# Reading a Minibinder Interface on RNA Pyrophosphohydrolase

The target is RNA pyrophosphohydrolase, and the binder is a minibinder of three helices.

Target sequence: MSEHKGPTGAMVDPESLPYRPCVGLMVLNKAGLVWAGRRIVIPGDEMDGATQLWQMPQGGIDKGEDPAQAALRELYEETGMTSVSLLEEASDWINYDLPPHLMGLALKGKYRGQTQKWFAYRFEGDESEIAINPPPGGHTAEFDCWEWKPMADLPNLIVPFKRKVYEQVVATFRHLAA

Starting binder sequence: PPLPSSEALHERAKDLYRRVLQPGLTRADLDAIEREVDELERQVAEQGEDTEQMFYTIELVAMTKEKLRELRQQ

Predicted complex (target, then binder):
């Protein structure tokens, strides 16, 4: 993309840094509602509902791992879900930049942000399959509760600086909610 | 002193975010939170662990700083 000057006049090209490859998963039920988990913010149980953060499952792609396999692995690790059928794989990757003041600095300057390949699934199982706290296999819990939510609500429920990413995801998949 | 682990940084980020959301914060409270989150941000910038947790930590730092900015403008 474009170059821009930093505070000292030095040229910084955010496109010169790699993105960390990730998958994101939109899981719809039969009613066309979308699975979202509430992120654990300890002691976040004392926070009112307006400060709660809800997100769809996501996670990094391991080196050499196929994105479609990473999506199923991450879904299982975070939520226990395996009884899903693929509805659509988004054709494009969606980029998420680190906050500007951390770009090129955070994580020893390794990444400008994350790039995400999104997959939409239909949940075909019994809800008893869903396990989040703890998730299966000894994995770290990401969520303390979950709900089926209207797809259109999700951009207002994610951390604000990911809102544009979620707007793009919704635009890509909203035809599936019918 | 050694750089804190990514897990320790994440726990600190959650703590600071919760603190900035408390009602009734004084200017002294805001100043203290700002100093702590600026130090945390420096430590996060130096931490090289490539994990989803570190990206979540960065998110919490950014949210805390944005809330501080909002509160100081009130």
């Amino acid at each position: 993309m474009s170059e821009h000057k930093g505070p000292t006049g030095a040229m910084v090209d955010p496109e010169s840094l790699p993105y960390r490859p990730c998958v994101g998963l939109m899981v719809l039920n039969k009613a066309g509602l979308v699975w979202a988990g509430r992120r654990i913010v300890i002691p976040g149980d004392e926070m009112d509902g307006a400060t709660q953060l809800w997100q769809m499952p996501q996670g990094g792609i391991d080196k050499g791992e196929d994105p479609a396999q990473a999506a199923l692995r991450e879904l299982y690790e975070e939520t226990g879900m395996t009884s899903v059928s693929l509805l659509e794989e988004a054709s494009d990757w969606i980029n998420y930049d680190l906050p500007p003041h951390l770009m090129g600095l955070a994580l020893k300057g390794k990444y400008r942000g994350q790039t995400q390949k999104w997959f939409a699934y239909r949940f075909e199982g019994d809800e008893s399959e869903i396990a989040i706290n703890p998730p299966p296999g000894g994995h770290t819990a990401e969520f303390d509760c979950w709900e089926w939510k209207p797809m259109a609500d999700l951009p207002n429920l994610i951390v604000p600086f990911k809102r544009k990413v979620y707007e793009q995801v919704v635009a890509t998949f909203r035809h599936l909610a019918a | 002193p050694p750089l804190p682990s990514s897990e320790a940084l994440h726990e600190r980020a959650k703590d600071l975010y919760r603190r900035v959301l408390q009602p009734g914060l004084t200017r002294a409270d805001l100043d203290a939170i700002e100093r702590e989150v600026d130090e945390l941000e420096r430590q996060v910038a130096e931490q090289g662990e490539d994990t989803e947790q570190m990206f979540y930590t960065i998110e919490l730092v950014a949210m805390t700083k944005e809330k501080l900015r909002e509160l100081r403008q009130q």

The structures and binding effects described here were all computed from structural models; none was measured.

## The first helix and the loop

The first mutant was Y17F + L21F + D50L, a set of substitutions predicted to reduce affinity for the target relative to the starting design. The starting design therefore remained the current lead. Positions 17 and 21 lie on the binder's first helix, and position 50 is in the loop before the third. F17 still packed against target V41, while F21 made only marginal contact with A50 and T51. D50 had formed salt bridges with target R20 and K110 and a hydrogen bond to Y111. L50 kept the packing on Y111, but only its backbone still hydrogen-bonded to R20. The loss of a negative charge beside two basic residues probably contributed, though three changes came together.

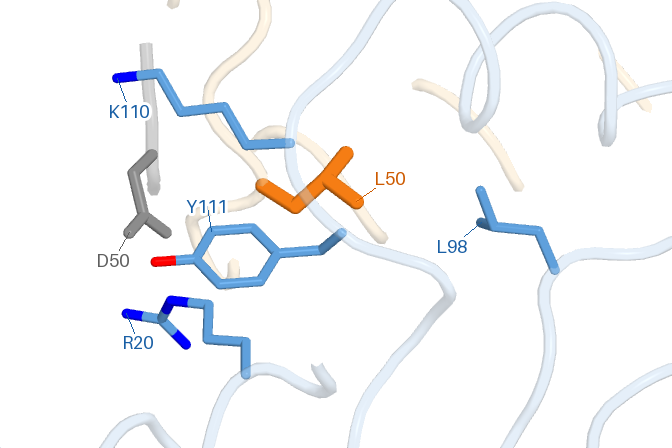
D50L close-up, with the old side chain in gray, the new one in orange and target residues R20, L98, K110 and Y111 in blue. Throughout, dashed lines are the polar contacts of just the one model drawn; a bond that most other predictions lack is treated as absent in the text.

The next mutant carried one substitution, H10Y, near the start of the first helix. For this variant, binding to the target probably improved, according to the prediction, and it became the current lead. H10 had no lasting partner on the target, whereas Y10 formed a hydrogen bond to target R39. Nearby, the K14 side chain gained a hydrogen bond to the backbone of I40, and Y17 and L21 both packed on I42. D50 lost its salt bridge with K110 but kept the one with R20. A likely reason for the gain is tyrosine's longer side chain, which ends in a hydroxyl able to hydrogen-bond.

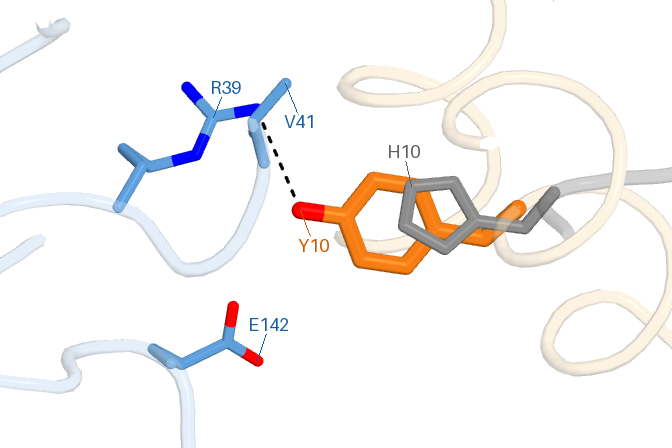
H10Y close-up, with target residues R39, V41 and E142.

## The loop and the third helix

K14N + D50N + I58L + M63F touched the first helix, the loop and two places on the third helix. For the binder carrying these four, the association with the target was predicted to be strongly disfavored relative to the current lead, which was kept. N14 lost both the hydrogen bond to the I40 backbone and the packing on V41. N50 still hydrogen-bonded to target R20 and Y111, but a neutral amide cannot form the salt bridge that D50 made, and this may be part of the cost. L58 gave up L98 and P99 and packed on L102 and A106. F63 exchanged L53 and V159 for P160. The model cannot divide the loss among the four.

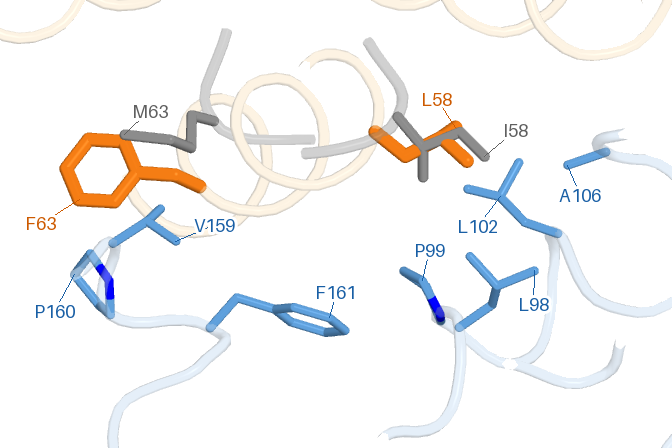
I58L and M63F close-up, with target residues L98, P99, L102, A106, V159, P160 and F161.

R18A + D50W + E59L + A62V was predicted to reduce affinity for the target sharply, so the current lead did not change. R18, on the first helix, had packed on target P43 and hydrogen-bonded to the backbone of V41; A18 merely grazed P43. W50 packed on R20, L98 and L107, with its backbone hydrogen-bonded to R20. On the third helix, E59 had bridged R39 and K162, while L59 packed on V159 and F161 instead. V62 moved from F161 to L102. The whole binder also shifted on the target. Three charged side chains were lost at once, which offers a plausible reason, but no single substitution can be blamed.

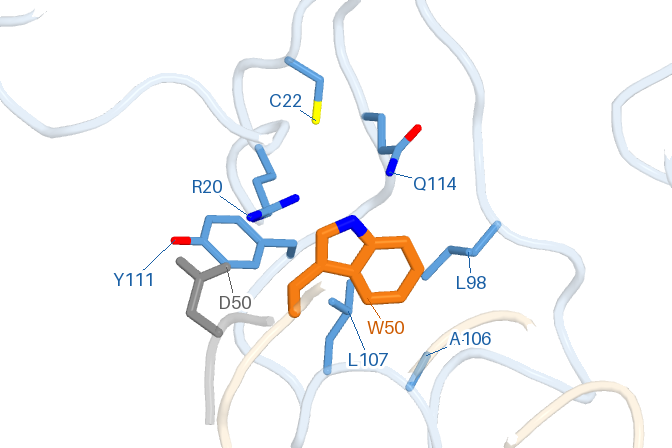
D50W close-up, with target residues R20, C22, L98, A106, L107, Y111 and Q114.

The following mutant combined L21I + E41L + F55Y + E59Y. For this variant, binding to the target probably deteriorated badly, by the model's estimate, and the current lead stood. E41, on the second helix, had hydrogen-bonded to target H101 and packed on L102; L41 lost the first contact and nearly all of the second. Y55 still packed on L98, L107 and Q114 but no longer on R20. Y59 packed on V159, P160 and F161 in place of the salt bridges with R39 and K162. I21 moved from I42 and M47 to P43 and G44, and the binder shifted as a whole. Loss of acidic groups at 41 and 59 may have mattered, but the effects cannot be separated.

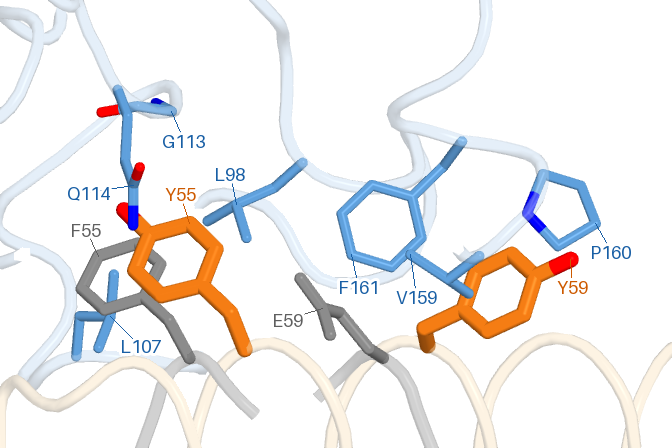
F55Y and E59Y close-up, with target residues L98, L107, G113, Q114, V159, P160 and F161.

## The second and third helices

A45G + E52D + L60N + A62L spanned the second and third helices. For the binder carrying them, the association with the target was predicted to be favored over the current lead, and all four were carried forward. G45 kept the backbone-to-backbone hydrogen bond with target K108. D52 kept the salt bridge with R20, exchanged a hydrogen bond to Q58 for one to the backbone of G60, and packed on G59, despite lying near the like-charged E74. N60 replaced L60's packing on V41 with a hydrogen bond to that residue's backbone. L62 packed on P99 as well as F161, as might be expected of a side chain larger than alanine. The gain belongs to the set.

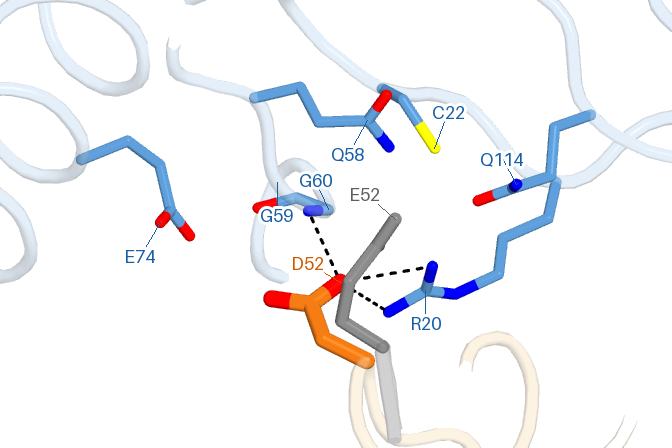
E52D close-up, with target residues R20, C22, Q58, G59, G60, E74 and Q114.

E59D was then tried alone on the third helix. This substitution was predicted to be neutral with respect to affinity for the target, so the current lead was retained. Both E59 and D59 packed on target F161 and formed a salt bridge with K162. The two side chains carry the same charge and differ by one methylene group, which fits the lack of a clear change.

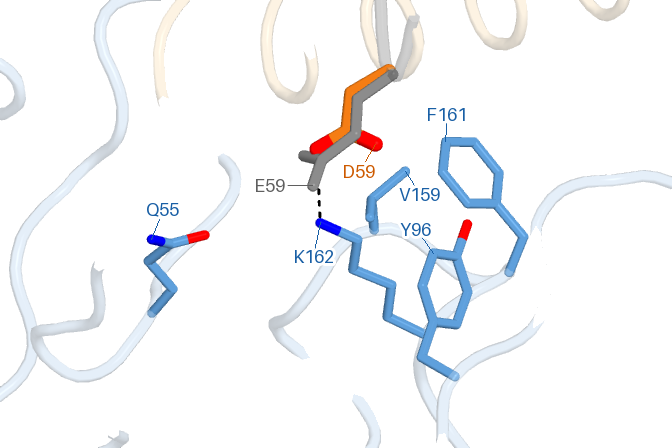
E59D close-up, with target residues Q55, Y96, V159, F161 and K162.

## The middle of the first helix

Y17W, another single substitution, enlarged the aromatic side chain in the middle of the first helix. For this variant, binding to the target probably deteriorated, again by prediction, and the current lead was kept. Y17 had packed on target V41 and I42; W17 kept only V41. Around it, Y10 lost a hydrogen bond to the I40 backbone, K14 lost its packing on I42, and R18 lost a salt bridge with E46. E59 regained a salt bridge with R39, evidently without full compensation. The bulkier ring may fit less well among its neighbors.

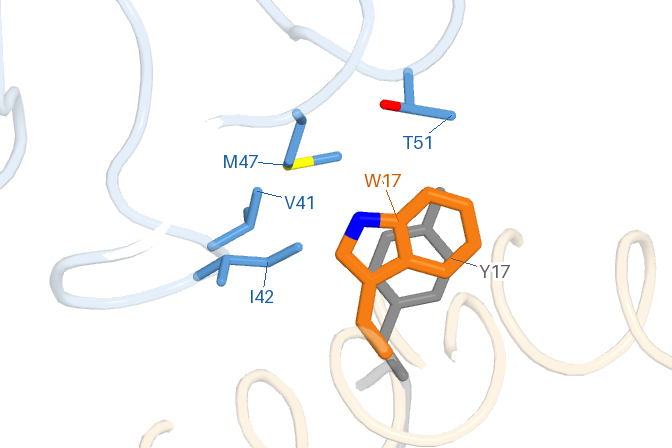
Y17W close-up, with target residues V41, I42, M47 and T51.

D15N, also on the first helix, removed a negative charge. For the binder carrying it, the association with the target was predicted to be on par with the current lead, which stayed in place. D15 had grazed target P43, and N15 packed on it slightly more. With no charged partner for D15 in the model, little was probably at stake in neutralizing it.

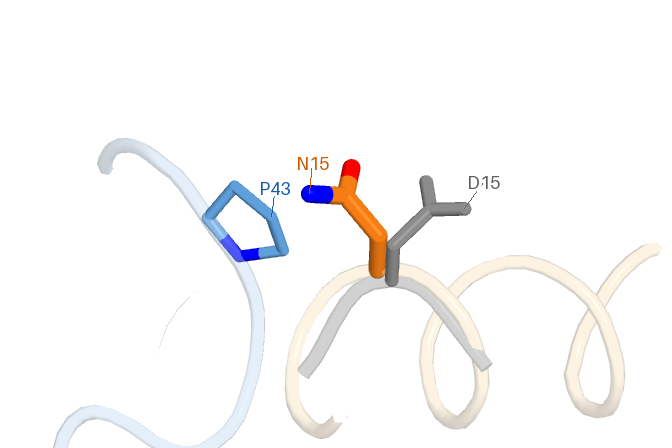
D15N close-up, with target residue P43.

Y17K returned to position 17 with a flexible, positively charged side chain. This substitution was predicted to reduce affinity for the target sharply, and the current lead remained. K17 still touched V41 but lost I42. The same neighboring contacts disappeared as with Y17W: Y10 to the I40 backbone, K14 to I42, and R18 to E46. The likely added cost is the loss of an aromatic ring from a largely nonpolar contact.

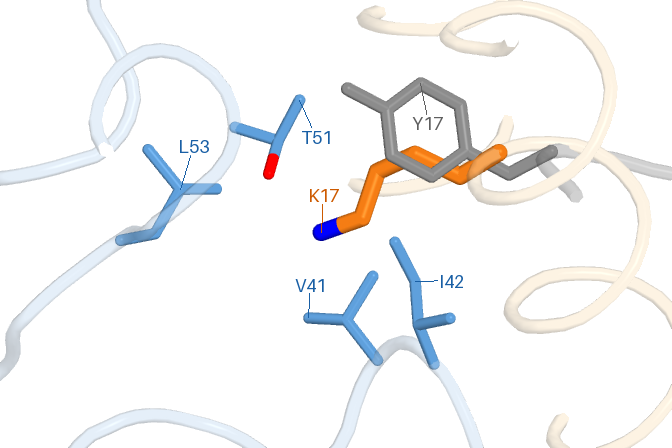
Y17K close-up, with target residues V41, I42, T51 and L53.

## Around the third helix

V44I + F55W + L62I changed one residue on the second helix and two on the third. For this variant, binding to the target probably persisted unchanged, by prediction, and the current lead was not replaced. I44 kept its packing on target A106 and its backbone-to-backbone hydrogen bond with L107. W55 retained all of F55's partners, R20, L98, L107 and Q114, and added Y111 and G113, as its larger aromatic surface might allow. I62 added L102 to P99 and F161. Why these extra contacts brought no predicted gain is not evident from the model.

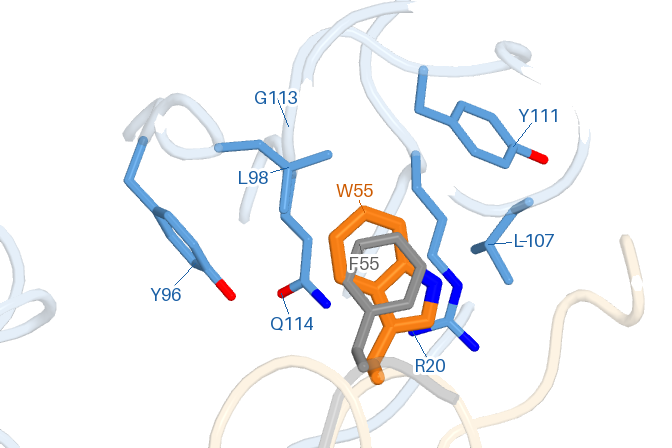
F55W close-up, with target residues R20, Y96, L98, L107, Y111, G113 and Q114.

G48Y + Y56L + L62I joined a loop change to two on the third helix. For the binder carrying this set, the association with the target was predicted to be disfavored relative to the current lead, which was kept. G48's backbone had hydrogen-bonded to target K110; Y48 packed on K108 instead. L56 still packed on R39 and E142 but, having no hydroxyl, lost the hydrogen bond to Q55. I62 again added L102. I58 lost L98 and M63 lost L53. The polar loss at 56 is a candidate cause, not an isolated one.

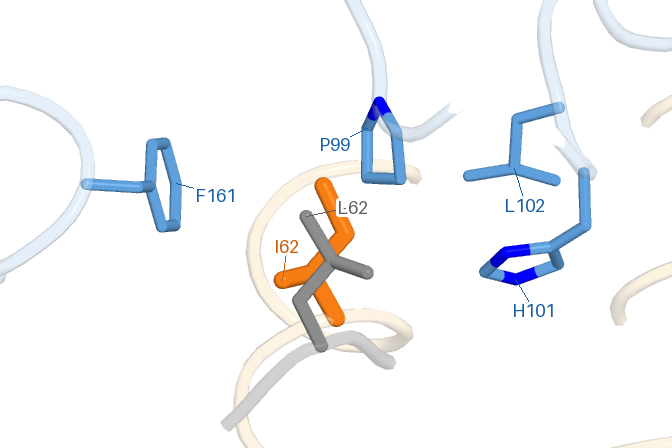
L62I close-up, with target residues P99, H101, L102 and F161.

T51S + F55W + E59D combined a loop substitution with two already seen on the third helix. Together they were predicted to enhance affinity for the target, and the mutant became the current lead. S51, like T51, only brushed target R20. W55 again added Y111 and G113 to F55's partners, and D59 kept F161 and K162. L62 also gained L102. The broader aromatic contact at 55 is a reasonable explanation, but E59D alone had been neutral and F55W had brought no gain in other company, so the credit stays shared.

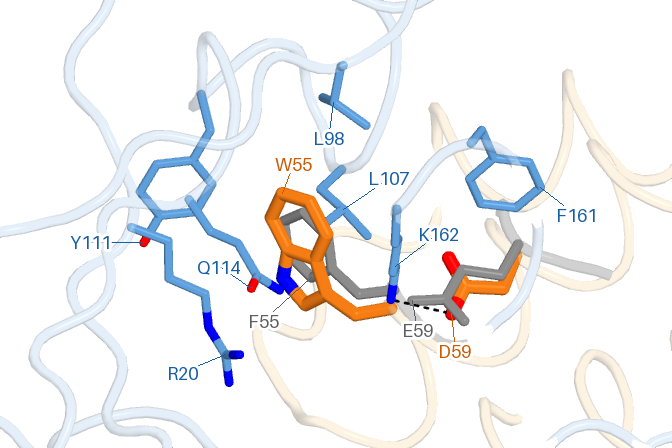
F55W and E59D close-up, with target residues R20, L98, L107, Y111, Q114, F161 and K162.

E49D + D52P + Y56L + I58R followed, in the loop and along the third helix. For this variant, binding to the target probably deteriorated badly, in the model's estimate, and the current lead held. The binder settled in a different pose. P52 lost every contact D52 had made, including the salt bridge with target R20, which an uncharged proline cannot replace. L56 packed on P43, G44 and L105, far from its former partners. R58 found no lasting partner where I58 had packed on L107, and D49 had none either. With the pose changed, individual costs cannot be assigned.

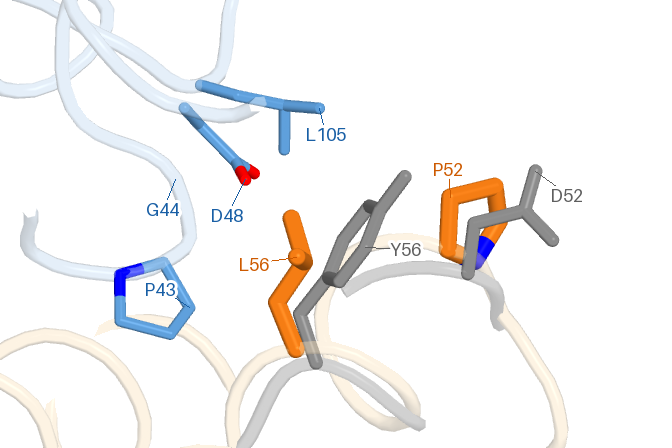
Y56L and D52P close-up, with the old binder laid onto the new pose and target residues P43, G44, D48 and L105.

## From the first helix to the loop

A13G + D59E + N60L altered the first and third helices. For the binder carrying these, the association with the target was predicted to be strongly disfavored relative to the current lead, which was retained. Position 13 touched nothing steadily before or after. E59 kept K162 and F161 and added a salt bridge with R39. L60 packed on V41 but lost N60's side-chain hydrogen bond to that residue's backbone, since leucine has no polar group to offer. K14 also lost I42, and V44 lost its backbone pairing with L107. These contacts do not fully explain so large a predicted drop.

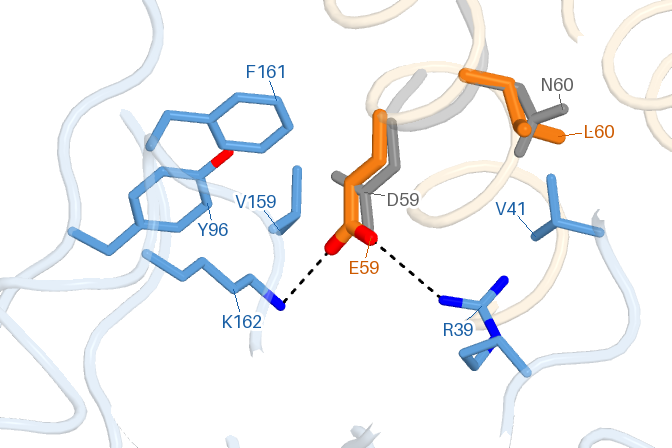
D59E and N60L close-up, with target residues R39, V41, Y96, V159, F161 and K162.

G48E + E49W + D50W + W55Y rebuilt much of the loop and one position on the third helix. The set was predicted to reduce affinity for the target, leaving the current lead in place. E48 gained a salt bridge with target K108, while W49 made as little contact as E49. W50 packed on R20, L107 and Y111 but gave up D50's salt bridge with R20 and hydrogen bond to Y111. Y55 lost L107, Y111 and G113. Replacing the acid at 50 probably hurt, but the smaller ring at 55 changed in the same step.

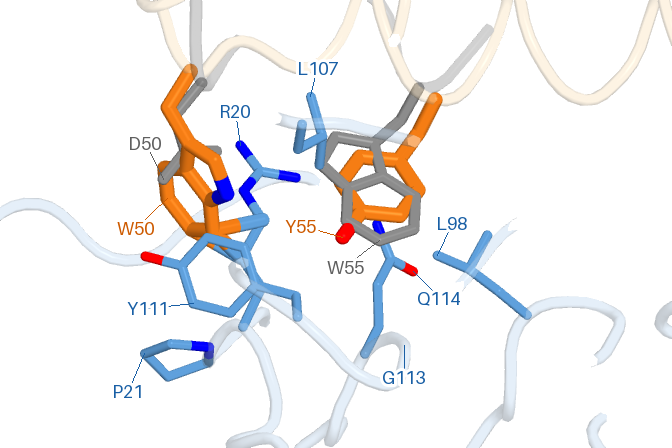
W55Y and D50W close-up, with target residues R20, P21, L98, L107, Y111, G113 and Q114.

## The assembled interface

The best design overall was the mutant that introduced T51S + F55W + E59D. Relative to the start it carries H10Y + A45G + T51S + E52D + F55W + E59D + L60N + A62L, and its predicted affinity is far better.

Final binder sequence: PPLPSSEALYERAKDLYRRVLQPGLTRADLDAIEREVDELERQVGEQGEDSDQMWYTIDNVLMTKEKLRELRQQ

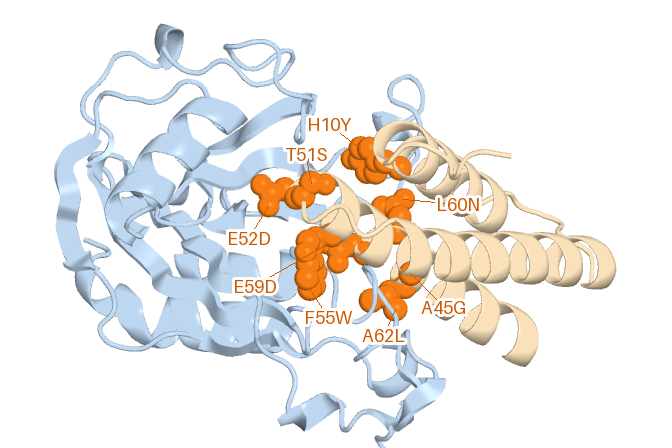
The whole final complex, with the target pale blue, the binder pale orange and the side chains that differ from the start shown as orange spheres.

## What this target wants from a binder

The predictions favor acids facing the target's basic residues. At 50, aspartate pairs with R20, and every set that replaced it scored worse in the model. At 52, aspartate also meets R20; at 59, either acid can pair with K162, and the two were equivalent when compared alone.

On the first helix, the predictions favor tyrosine at 10, near R39, and at 17, against V41 and I42. Both are supported by single substitutions, with lysine at 17 especially unfavorable. K14 and R18 appear useful, though they were only changed in company.

On the third helix, a broad aromatic at 55 suits the surface formed by R20, L98, L107, Y111, G113 and Q114. Tryptophan looks best, with the doubt that it was never tested alone. Tyrosine at 56, asparagine at 60 and a branched nonpolar residue at 62 also look favorable, on combined evidence.

The changes to avoid are loss of acid at 50 or 59, proline at 52 and arginine at 58, although the last two were seen only together. Extra contacts are no guarantee: several mutants gained some and were still predicted to bind no better.